Researcher: A lysine flanked by two methionines marks this site, the motif that carries biotin in this protein family. The target is the 3-methylcrotonyl-CoA carboxylase alpha subunit/acetyl-CoA carboxylase biotin carboxyl carrier protein from Tepidiforma, possibly just one domain of it. The binder is an antibody Fv.

Target sequence: MPNELHSPMTGTIKEVLTRPGDHIEPGRELFVVESMKMELPIEAEVAGTVAEVLVSAGERVEQGQPLLRLA

Starting design: VH: QLQLQESGPGLVKPSETLTLTCTVSGGSIKERGYFWVWIRQPPGKGLEWIGHISSNEVTNYNPSLKSRVTVSVDTSKNQFSLKLNSVAATDTALYYCARARFIGGEINLDIWGQGTLVTVSS VL: QSALTQPASVSGSPGQSITISCTGTSSDVEGFNYVSWYQQHPGKAPELMIYKVSIRPSGVSDRFSGSKSGNTASLTISGLQAEDEADYYCSSTTSDFLTVFGGGTKLTVL

Here is the predicted structure of the unmutated complex.
């Protein structure tokens, strides 16, 4: 989906590093996911303005699950 | 600017333990999102992934080597190391250390050391 | 885990385009599994040429391009030059974070 960021893996959200209204650029860290004990950043791949954050810290996510929506 | 340099013995006797160290300069081994990797290449053959350690010290190993391999990090020296137990002639190879990035679900090895030849011989 | 299969060798003449294939099971290459490509000249360390199927790192010539269809990834080298003669490896990441290399392809420029 062109206006959504999806999780690249199954895991647990450790940190949410963005909020609605933020302007983001490629390379900006947006989330930290714990998977198999590793803490891995999920970065923006496109520029845009965050419309919605769809997950919270502590939430389990599946590979391919939407994490955030762009305006 | 980040550079990797392997160090260790060039010759190891059968049944002994091979220990190699990779020194990281121009960057921190603790930086989030990176893996510190060992790869080897027997003479005339392809690349074989040995294992890696993540920035938060989680290890994964090639199942074919797992019983003999330990990868560790020394953050105070900005180094990571390979121990391979009970070596045999088939462990003779060029050993590389590398940095891998995690991007979008893929681990890719973007910076490599020069490699160090290890020969297992009596 | 599954193997990544590459042809043992390919060849081409200067100026031609060639393609190197990398085939795995659907879980290793298809879907969210990405493929990277490495070039290795004799006596040198490998160099990352392509990651995420088709992205070139800074400094890699645009003569190198990558693509994927089903469980087969392809590296295409256009305008073949003598310095492209090397070994090429594909690589993928398993769902449990293991790295797998293909067997390698020797490219000869005739």
């Amino acid at each position: 989906m062109p206006n959504e960021l999806h999780s690249p893996m199954t895991g647990t959200i450790k940190e949410v590093l963005t909020r609605p209204g933020d302007h983001i650029e490629p390379g900006r860290e947006l989330f930290v996911v714990e998977s198999m004990k590793m803490e891995l950043p999920i970065e923006a791949e496109v520029a845009g303005t965050v419309a919605e954050v769809l997950v919270s810290a502590g939430e389990r996510v599946e590979q391919g699950q939407p994490l955030l929506r762009l305006a | 600017q980040l550079q990797l340099q392997e160090s260790g013995p060039g010759l190891v006797k059968p049944s002994e333990t091979l220990t190699l160290t990779c020194t990281v300069s121009g960057g921190s081994i603790k930086e989030r999102g990176y893996f510190w990797v060992w790869i080897r290449q027997p003479p005339g053959k392809g690349l074989e992934w040995i294992g890696h350690i993540s920035s938060n010290e989680v290890t994964n190993y090639n199942p074919s080597l797992k019983s003999r391999v330990t990868v560790s990090v020394d953050t105070s020296k900005n180094q990571f190391s390979l121990k391979l137990n009970s070596v045999a002639a088939t462990d003779t190879a060029l050993y590389y250390c590398a940095r891998a990035r995690f991007i979008g679900g893929e681990i890719n090895l973007d910076i490599w050391g020069q490699g160090t030849l290890v020969t297992v011989s009596s | 885990q599954s193997a990544l299969t590459q042809p043992a060798s390919v060849s081409g003449s200067p100026g031609q385009s060639i393609t190197i294939s990398c085939t795995g099971t659907s879980s290793d290459v298809e879907g969210f599994n990405y493929v990277s490509w490495y070039q290795q000249h004799p006596g040198k360390a490998p160099e990352l040429m392509i990651y995420k199927v088709s992205i070139r790192p800074s400094g890699v010539s645009d003569r190198f391009s990558g693509s994927k269809s089903g469980n087969t990834a392809s590296l295409t080298i256009s305008g073949l030059q003598a310095e492209d003669e090397a070994d090429y490896y594909c690589s993928s990441t398993t769902s449990d974070f293991l790295t797998v290399f293909g067997g390698g392809t020797k490219l000869t420029v005739l």

How do the two meet?

Modeller: Every structure and outcome here is computed from a structural model, so the effects are plausible but unconfirmed by measurement. Numbering is sequential along each chain and follows no antibody scheme.

Heavy-chain Phe35, Ser54 and Val58 and light-chain Phe97 gather around target Met38, while heavy-chain Asn56 hydrogen-bonds to the backbone of that lysine, Lys37. Heavy-chain Phe102 lies against target Met9 and Leu40. Salt bridges join heavy-chain Arg32 to target Glu15 and Glu29, and light-chain Lys52 to target Glu45.

Researcher: What happens with heavy-chain p.Gly105Trp in CDR-H3 and light-chain p.Asp96Arg in CDR-L3?

Modeller: The pair is expected to hurt badly. Originally the glycine grazes target Pro8 and the aspartate rests on target Met36. The variant has no reliable pose, so contacts cannot show whether added bulk or reversed charge is responsible.

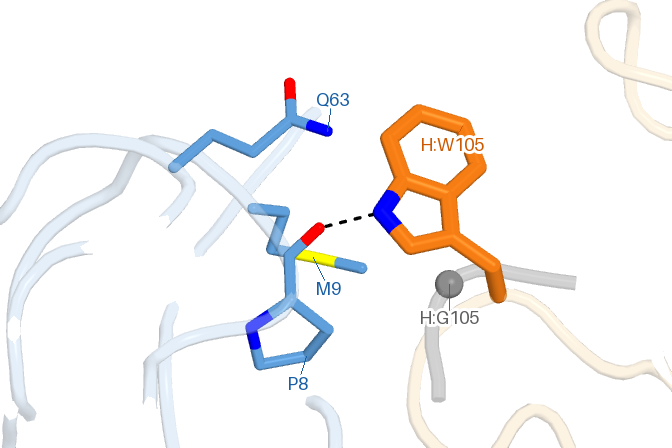
Heavy-chain p.Gly105Trp, with the old residue in gray, the new one in orange, and target Pro8, Met9 and Gln63 in blue. Throughout, dashed lines are the polar contacts of just the one model drawn; some don't hold up in repeat predictions, and the text doesn't count them.

Researcher: And heavy-chain p.Gly105Ile with light-chain p.Phe97Glu, in the same loops?

Modeller: This is also expected to hurt greatly, and the antibody cannot be placed with confidence. The phenylalanine covers target Ser35, Met36, Met38 and Leu40. A carboxylate probably suits that largely nonpolar patch poorly, although the isoleucine may contribute too.

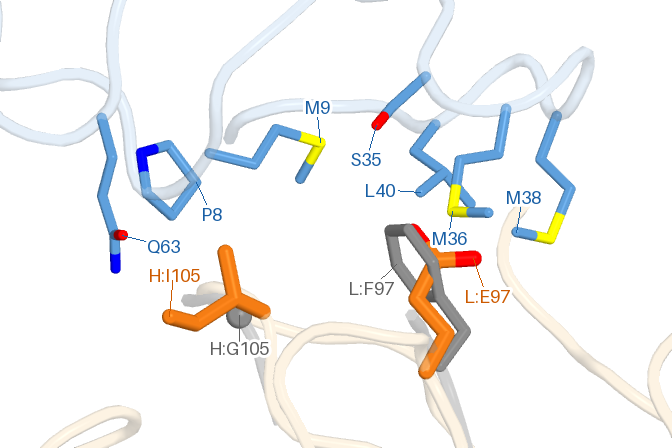
Light-chain p.Phe97Glu and heavy-chain p.Gly105Ile, overlaid on the earlier pose, with target Pro8, Met36, Met38 and Leu40.

Researcher: What about light-chain p.Phe97Ser alone?

Modeller: Serine is expected to hurt. It keeps no consistent contact with the patch the ring covered, presumably because it is too short. The pose shifts: heavy-chain Arg32 trades target Glu29 for Glu39, and heavy-chain Phe35 and Val58 lose target Leu40 and Lys37, respectively. The ring seems to help seat the whole antibody.

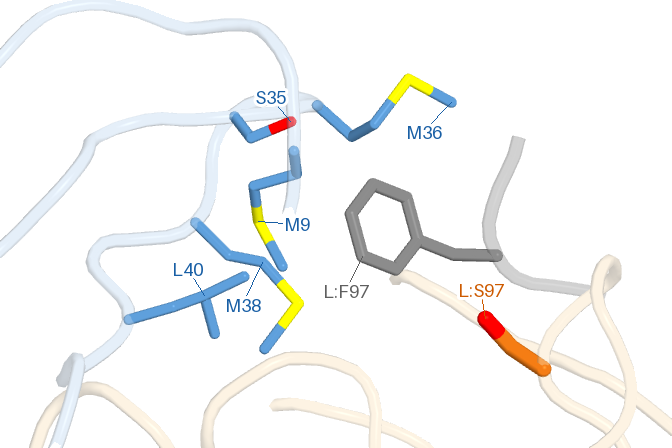
Light-chain p.Phe97Ser beside target Ser35, Met36, Met38 and Leu40.

Researcher: How does light-chain p.Ser95Met, nearby in CDR-L3, fare?

Modeller: It is expected to make little difference and is not kept. Serine only brushes target Met36, and the longer methionine merely skims that residue and target Gln63.

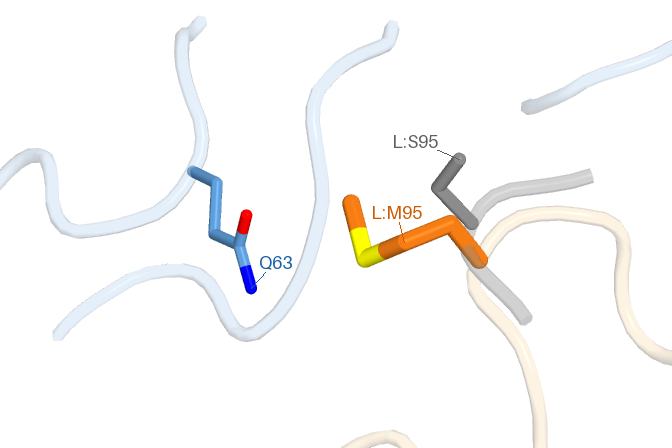
Light-chain p.Ser95Met near target Gln63.

Researcher: Suppose heavy-chain p.Gly105Val comes with light-chain p.Asp96Val.

Modeller: Together they are expected to hurt. The heavy-chain valine sits more closely against target Pro8 than glycine does, but the light-chain valine gives up the aspartate's contact with target Met36. The antibody shifts toward target Glu39, and heavy-chain Phe35 and Val58 again lose Leu40 and Lys37. The local gain apparently cannot offset this, and neither mutation can be singled out.

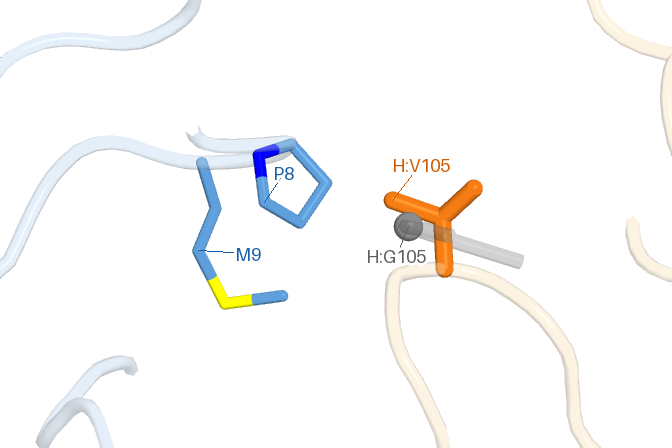
Heavy-chain p.Gly105Val with target Pro8 and Met9.

Researcher: In CDR-H2, what does heavy-chain p.Asn56His do?

Modeller: By itself, it is expected to hurt severely. The asparagine hydrogen-bonds to the backbone of target Lys37, and with histidine no dependable pose emerges. A backbone partner has little freedom to adjust, so the bond may depend on the amide's size and geometry.

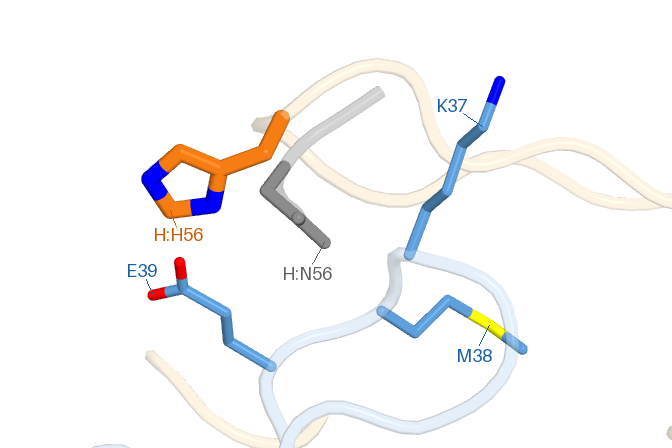
Heavy-chain p.Asn56His, overlaid on the earlier pose, with target Lys37, Met38 and Glu39.

Researcher: And heavy-chain p.Asn56Asp together with p.Arg32Asn in CDR-H1?

Modeller: That variant is expected to hurt, and its pose is uncertain. Asparagine cannot reproduce the arginine's salt bridges to target Glu15 and Glu29, and aspartate has no side-chain donor to offer the target Lys37 backbone. Both mutations also make the binder more negative against an acidic surface, so either could matter.

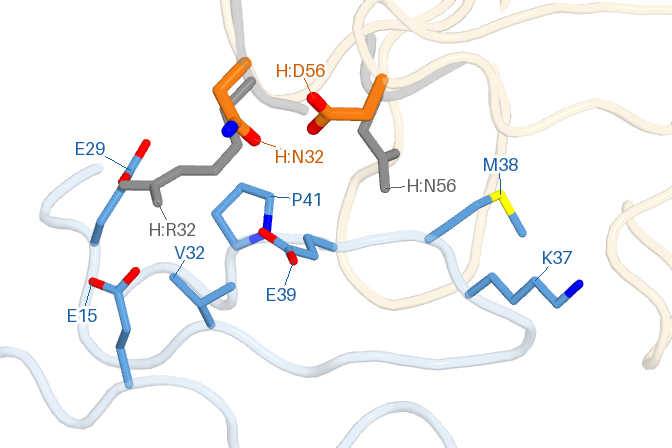
Heavy-chain p.Arg32Asn and p.Asn56Asp, overlaid on the earlier pose, with target Glu15, Glu29, Lys37 and Glu39.

Researcher: Back in CDR-L3, what about light-chain p.Phe97Tyr?

Modeller: Tyrosine is expected to help, and this variant replaces the start as the best design so far. The ring still covers target Ser35, Met36, Met38 and Leu40, and now hydrogen-bonds to Ser35. Heavy-chain Asn56 also gains a bond to the target Glu39 backbone. The likely advantage is a polar contact added at no cost in packing.

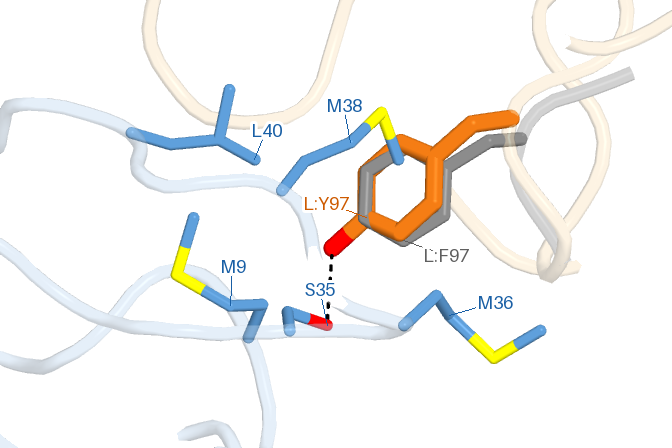
Light-chain p.Phe97Tyr beside target Ser35, Met36, Met38 and Leu40.

Researcher: On that background, what follows from heavy-chain p.Ser54Leu and p.Val58Gly in CDR-H2?

Modeller: They are expected to hurt a great deal. The serine touches target Met38, and the valine lies along target Lys37 and Met38, but the variant has no trustworthy pose. Glycine removes a packing surface and may loosen the loop, while leucine may fit awkwardly. Their effects cannot be separated.

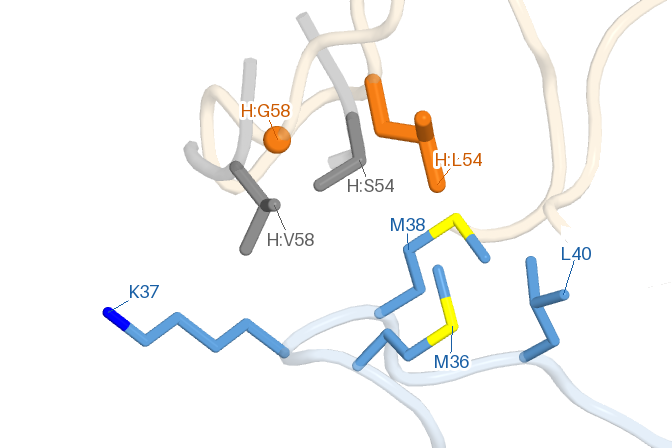
Heavy-chain p.Val58Gly and p.Ser54Leu with target Met36, Lys37, Met38 and Leu40.

Researcher: What about heavy-chain p.Phe35Val in CDR-H1 with light-chain p.Tyr97His?

Modeller: Compared with the best design so far, this is expected to hurt. Valine keeps target Met38 but no longer reaches Leu40. Histidine keeps the bond to target Ser35 and contact with Met36, yet lets go of Met38 and Leu40. Heavy-chain Asn56 also loses its bond to target Glu39. The smaller side chains probably leave too much of the nonpolar strand uncovered.

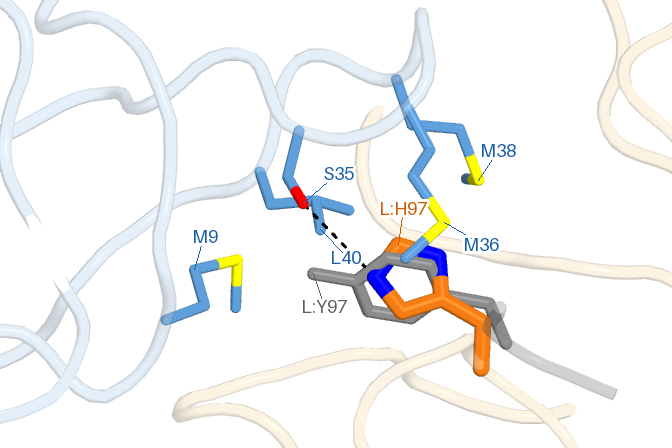
Light-chain p.Tyr97His beside target Ser35, Met36, Met38 and Leu40.

Researcher: And heavy-chain p.Ser54Ile with light-chain p.Tyr97Arg?

Modeller: These are expected to hurt sharply. Both original residues contact target Met38, and the variant's placement is too uncertain to show what replaces those contacts. Putting a flexible, charged arginine on that greasy patch is a plausible cause, though isoleucine may share the blame.

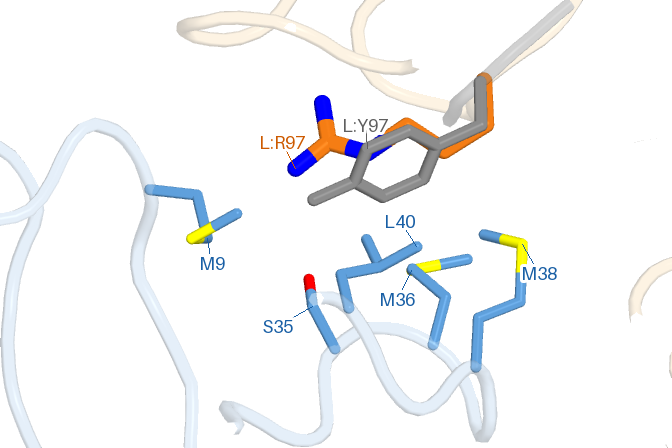
Light-chain p.Tyr97Arg, overlaid on the earlier pose, with target Ser35, Met36, Met38 and Leu40.

Researcher: How about heavy-chain p.Gly33Phe in CDR-H1 and light-chain p.Asn33Lys in CDR-L1?

Modeller: The combination is expected to help, and both mutations are carried forward. Where glycine hardly reaches target Pro41, phenylalanine lies across target Glu29, Val32 and Pro41. Heavy-chain Arg32 gives up that patch and forms a salt bridge with target Glu39. The light-chain lysine just grazes target Gln63, where asparagine has no lasting contact. The ring's packing looks the likelier contributor, but no variant isolates it.

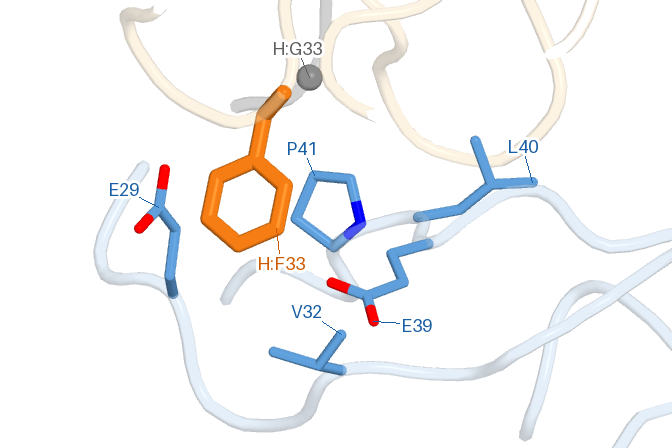
Heavy-chain p.Gly33Phe with target Glu29, Val32, Glu39 and Pro41.

Researcher: What does heavy-chain p.Ser54Tyr do from there?

Modeller: It is expected to help, and it joins the best design so far. Serine touches only target Met38, whereas tyrosine stretches along Met38, Glu39 and Leu40 and hydrogen-bonds to the Glu39 backbone. Heavy-chain Asn56 cedes its packing against that glutamate. So this position has room for a large residue, despite the paired variants containing leucine and isoleucine. A flat ring with a polar tip seems well matched to an exposed strand.

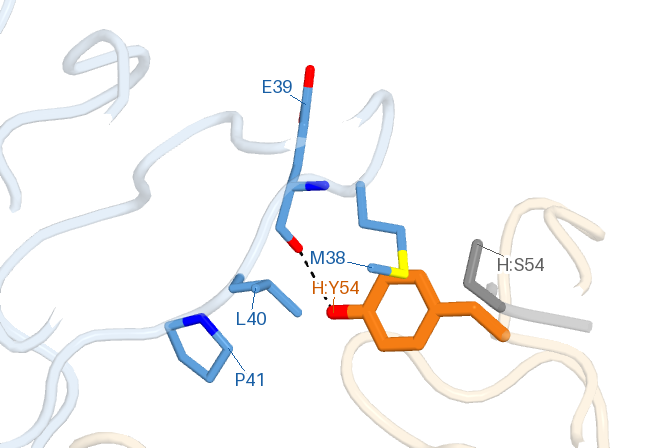
Heavy-chain p.Ser54Tyr with target Met38, Glu39, Leu40 and Pro41.

Researcher: And heavy-chain p.Gly104Ala in CDR-H3?

Modeller: No real change is expected, so glycine stays. Both residues brush target Pro8, and the added methyl group brings only a glancing contact with target Glu45.

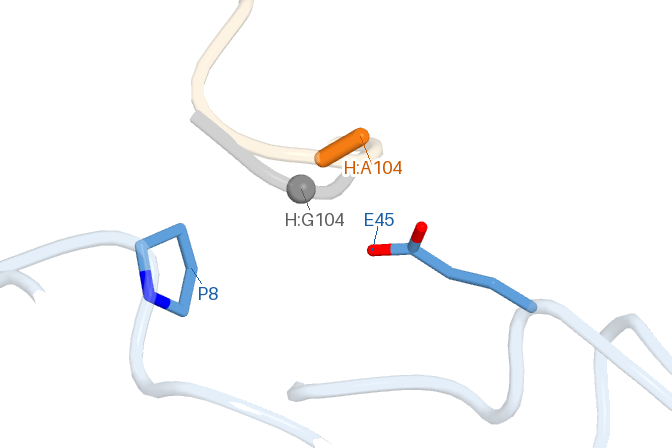
Heavy-chain p.Gly104Ala near target Pro8 and Glu45.

Researcher: What about light-chain p.Asp96Ser?

Modeller: It is expected neither to help nor to hurt, and is not adopted. Contact with target Met36 becomes faint, which suggests that neither the aspartate's packing nor its charge is essential in this design.

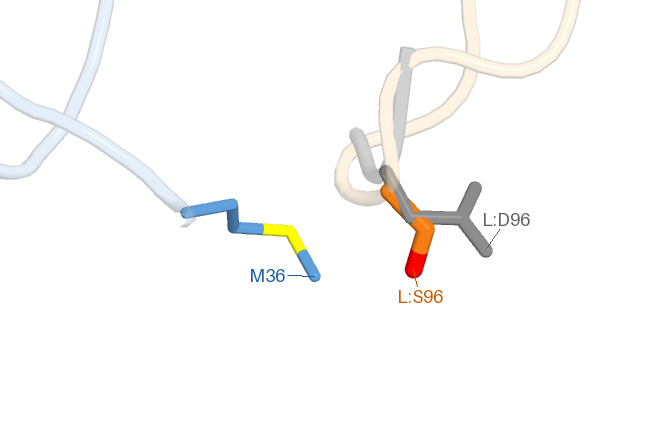
Light-chain p.Asp96Ser near target Met36.

Researcher: How does heavy-chain p.Val58Thr compare?

Modeller: The expected effect is neutral, and valine remains. Threonine has a similar branched shape and keeps target Met38 while losing Lys37, so packing against the lysine appears dispensable.

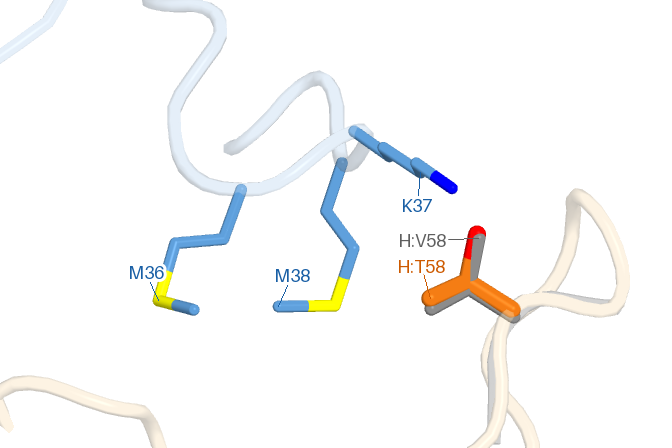
Heavy-chain p.Val58Thr with target Met36, Lys37 and Met38.

Researcher: And heavy-chain p.Val58Thr combined with p.Gly104Ala?

Modeller: The pair is expected to leave things much as they are, so neither is kept. As in the separate variants, threonine rests on target Met38 without Lys37, and alanine skims target Pro8 and Glu45.

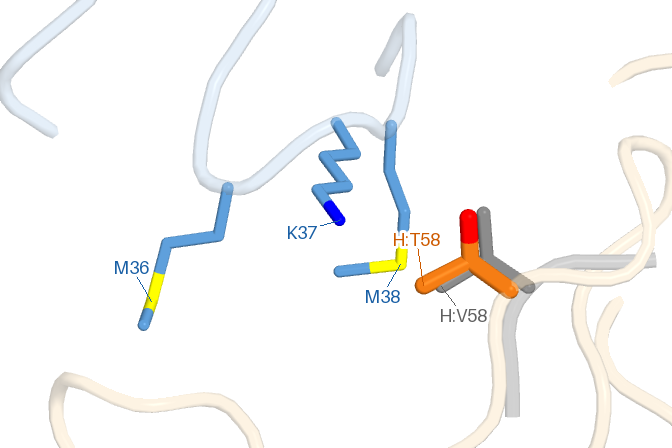
Heavy-chain p.Val58Thr in the paired variant, with target Met36, Lys37 and Met38.

Researcher: Which design comes out best overall?

Modeller: The one carrying heavy-chain p.Gly33Phe and p.Ser54Tyr with light-chain p.Asn33Lys and p.Phe97Tyr. Together these are expected to help greatly relative to the start, and the interface is predicted with confidence.

Final design: VH: QLQLQESGPGLVKPSETLTLTCTVSGGSIKERFYFWVWIRQPPGKGLEWIGHIYSNEVTNYNPSLKSRVTVSVDTSKNQFSLKLNSVAATDTALYYCARARFIGGEINLDIWGQGTLVTVSS VL: QSALTQPASVSGSPGQSITISCTGTSSDVEGFKYVSWYQQHPGKAPELMIYKVSIRPSGVSDRFSGSKSGNTASLTISGLQAEDEADYYCSSTTSDYLTVFGGGTKLTVL

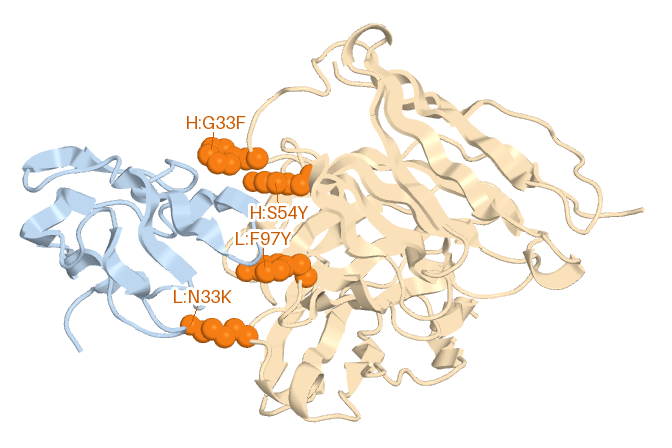
The whole final complex, with the target in pale blue, the binder in pale orange and the side chains that differ from the start as orange spheres.

Researcher: What does this target want from a binder?

Modeller: The predictions favor aromatic cover over target Met36, Met38 and Leu40, with hydrogen bonds alongside. Light-chain Tyr97 and heavy-chain Tyr54 supply both, supported by heavy-chain Phe35 and Phe102. Heavy-chain Phe33 extends the cover to target Val32 and Pro41. They also favor asparagine at heavy-chain 56, facing the target Lys37 backbone, and a small branched residue, valine or threonine, at heavy-chain 58.

Around this core, positive side chains meet the target's glutamates. In the final model, heavy-chain Arg32 pairs with Glu15 and Glu39, heavy-chain Arg101 with Glu29 and Glu43, and light-chain Lys52 with Glu45.

The predictions disfavor serine at light-chain 97 and histidine at heavy-chain 56. With less certainty, because those mutations come in pairs, they also argue against a charge at light-chain 97, or against shrinking heavy-chain Phe35 or Val58, neutralizing heavy-chain Arg32 or enlarging heavy-chain Gly105. Side chains that merely graze the rim offer little, while the favored ones lie along the target's nonpolar surface and preserve the hydrogen bonds to its backbone.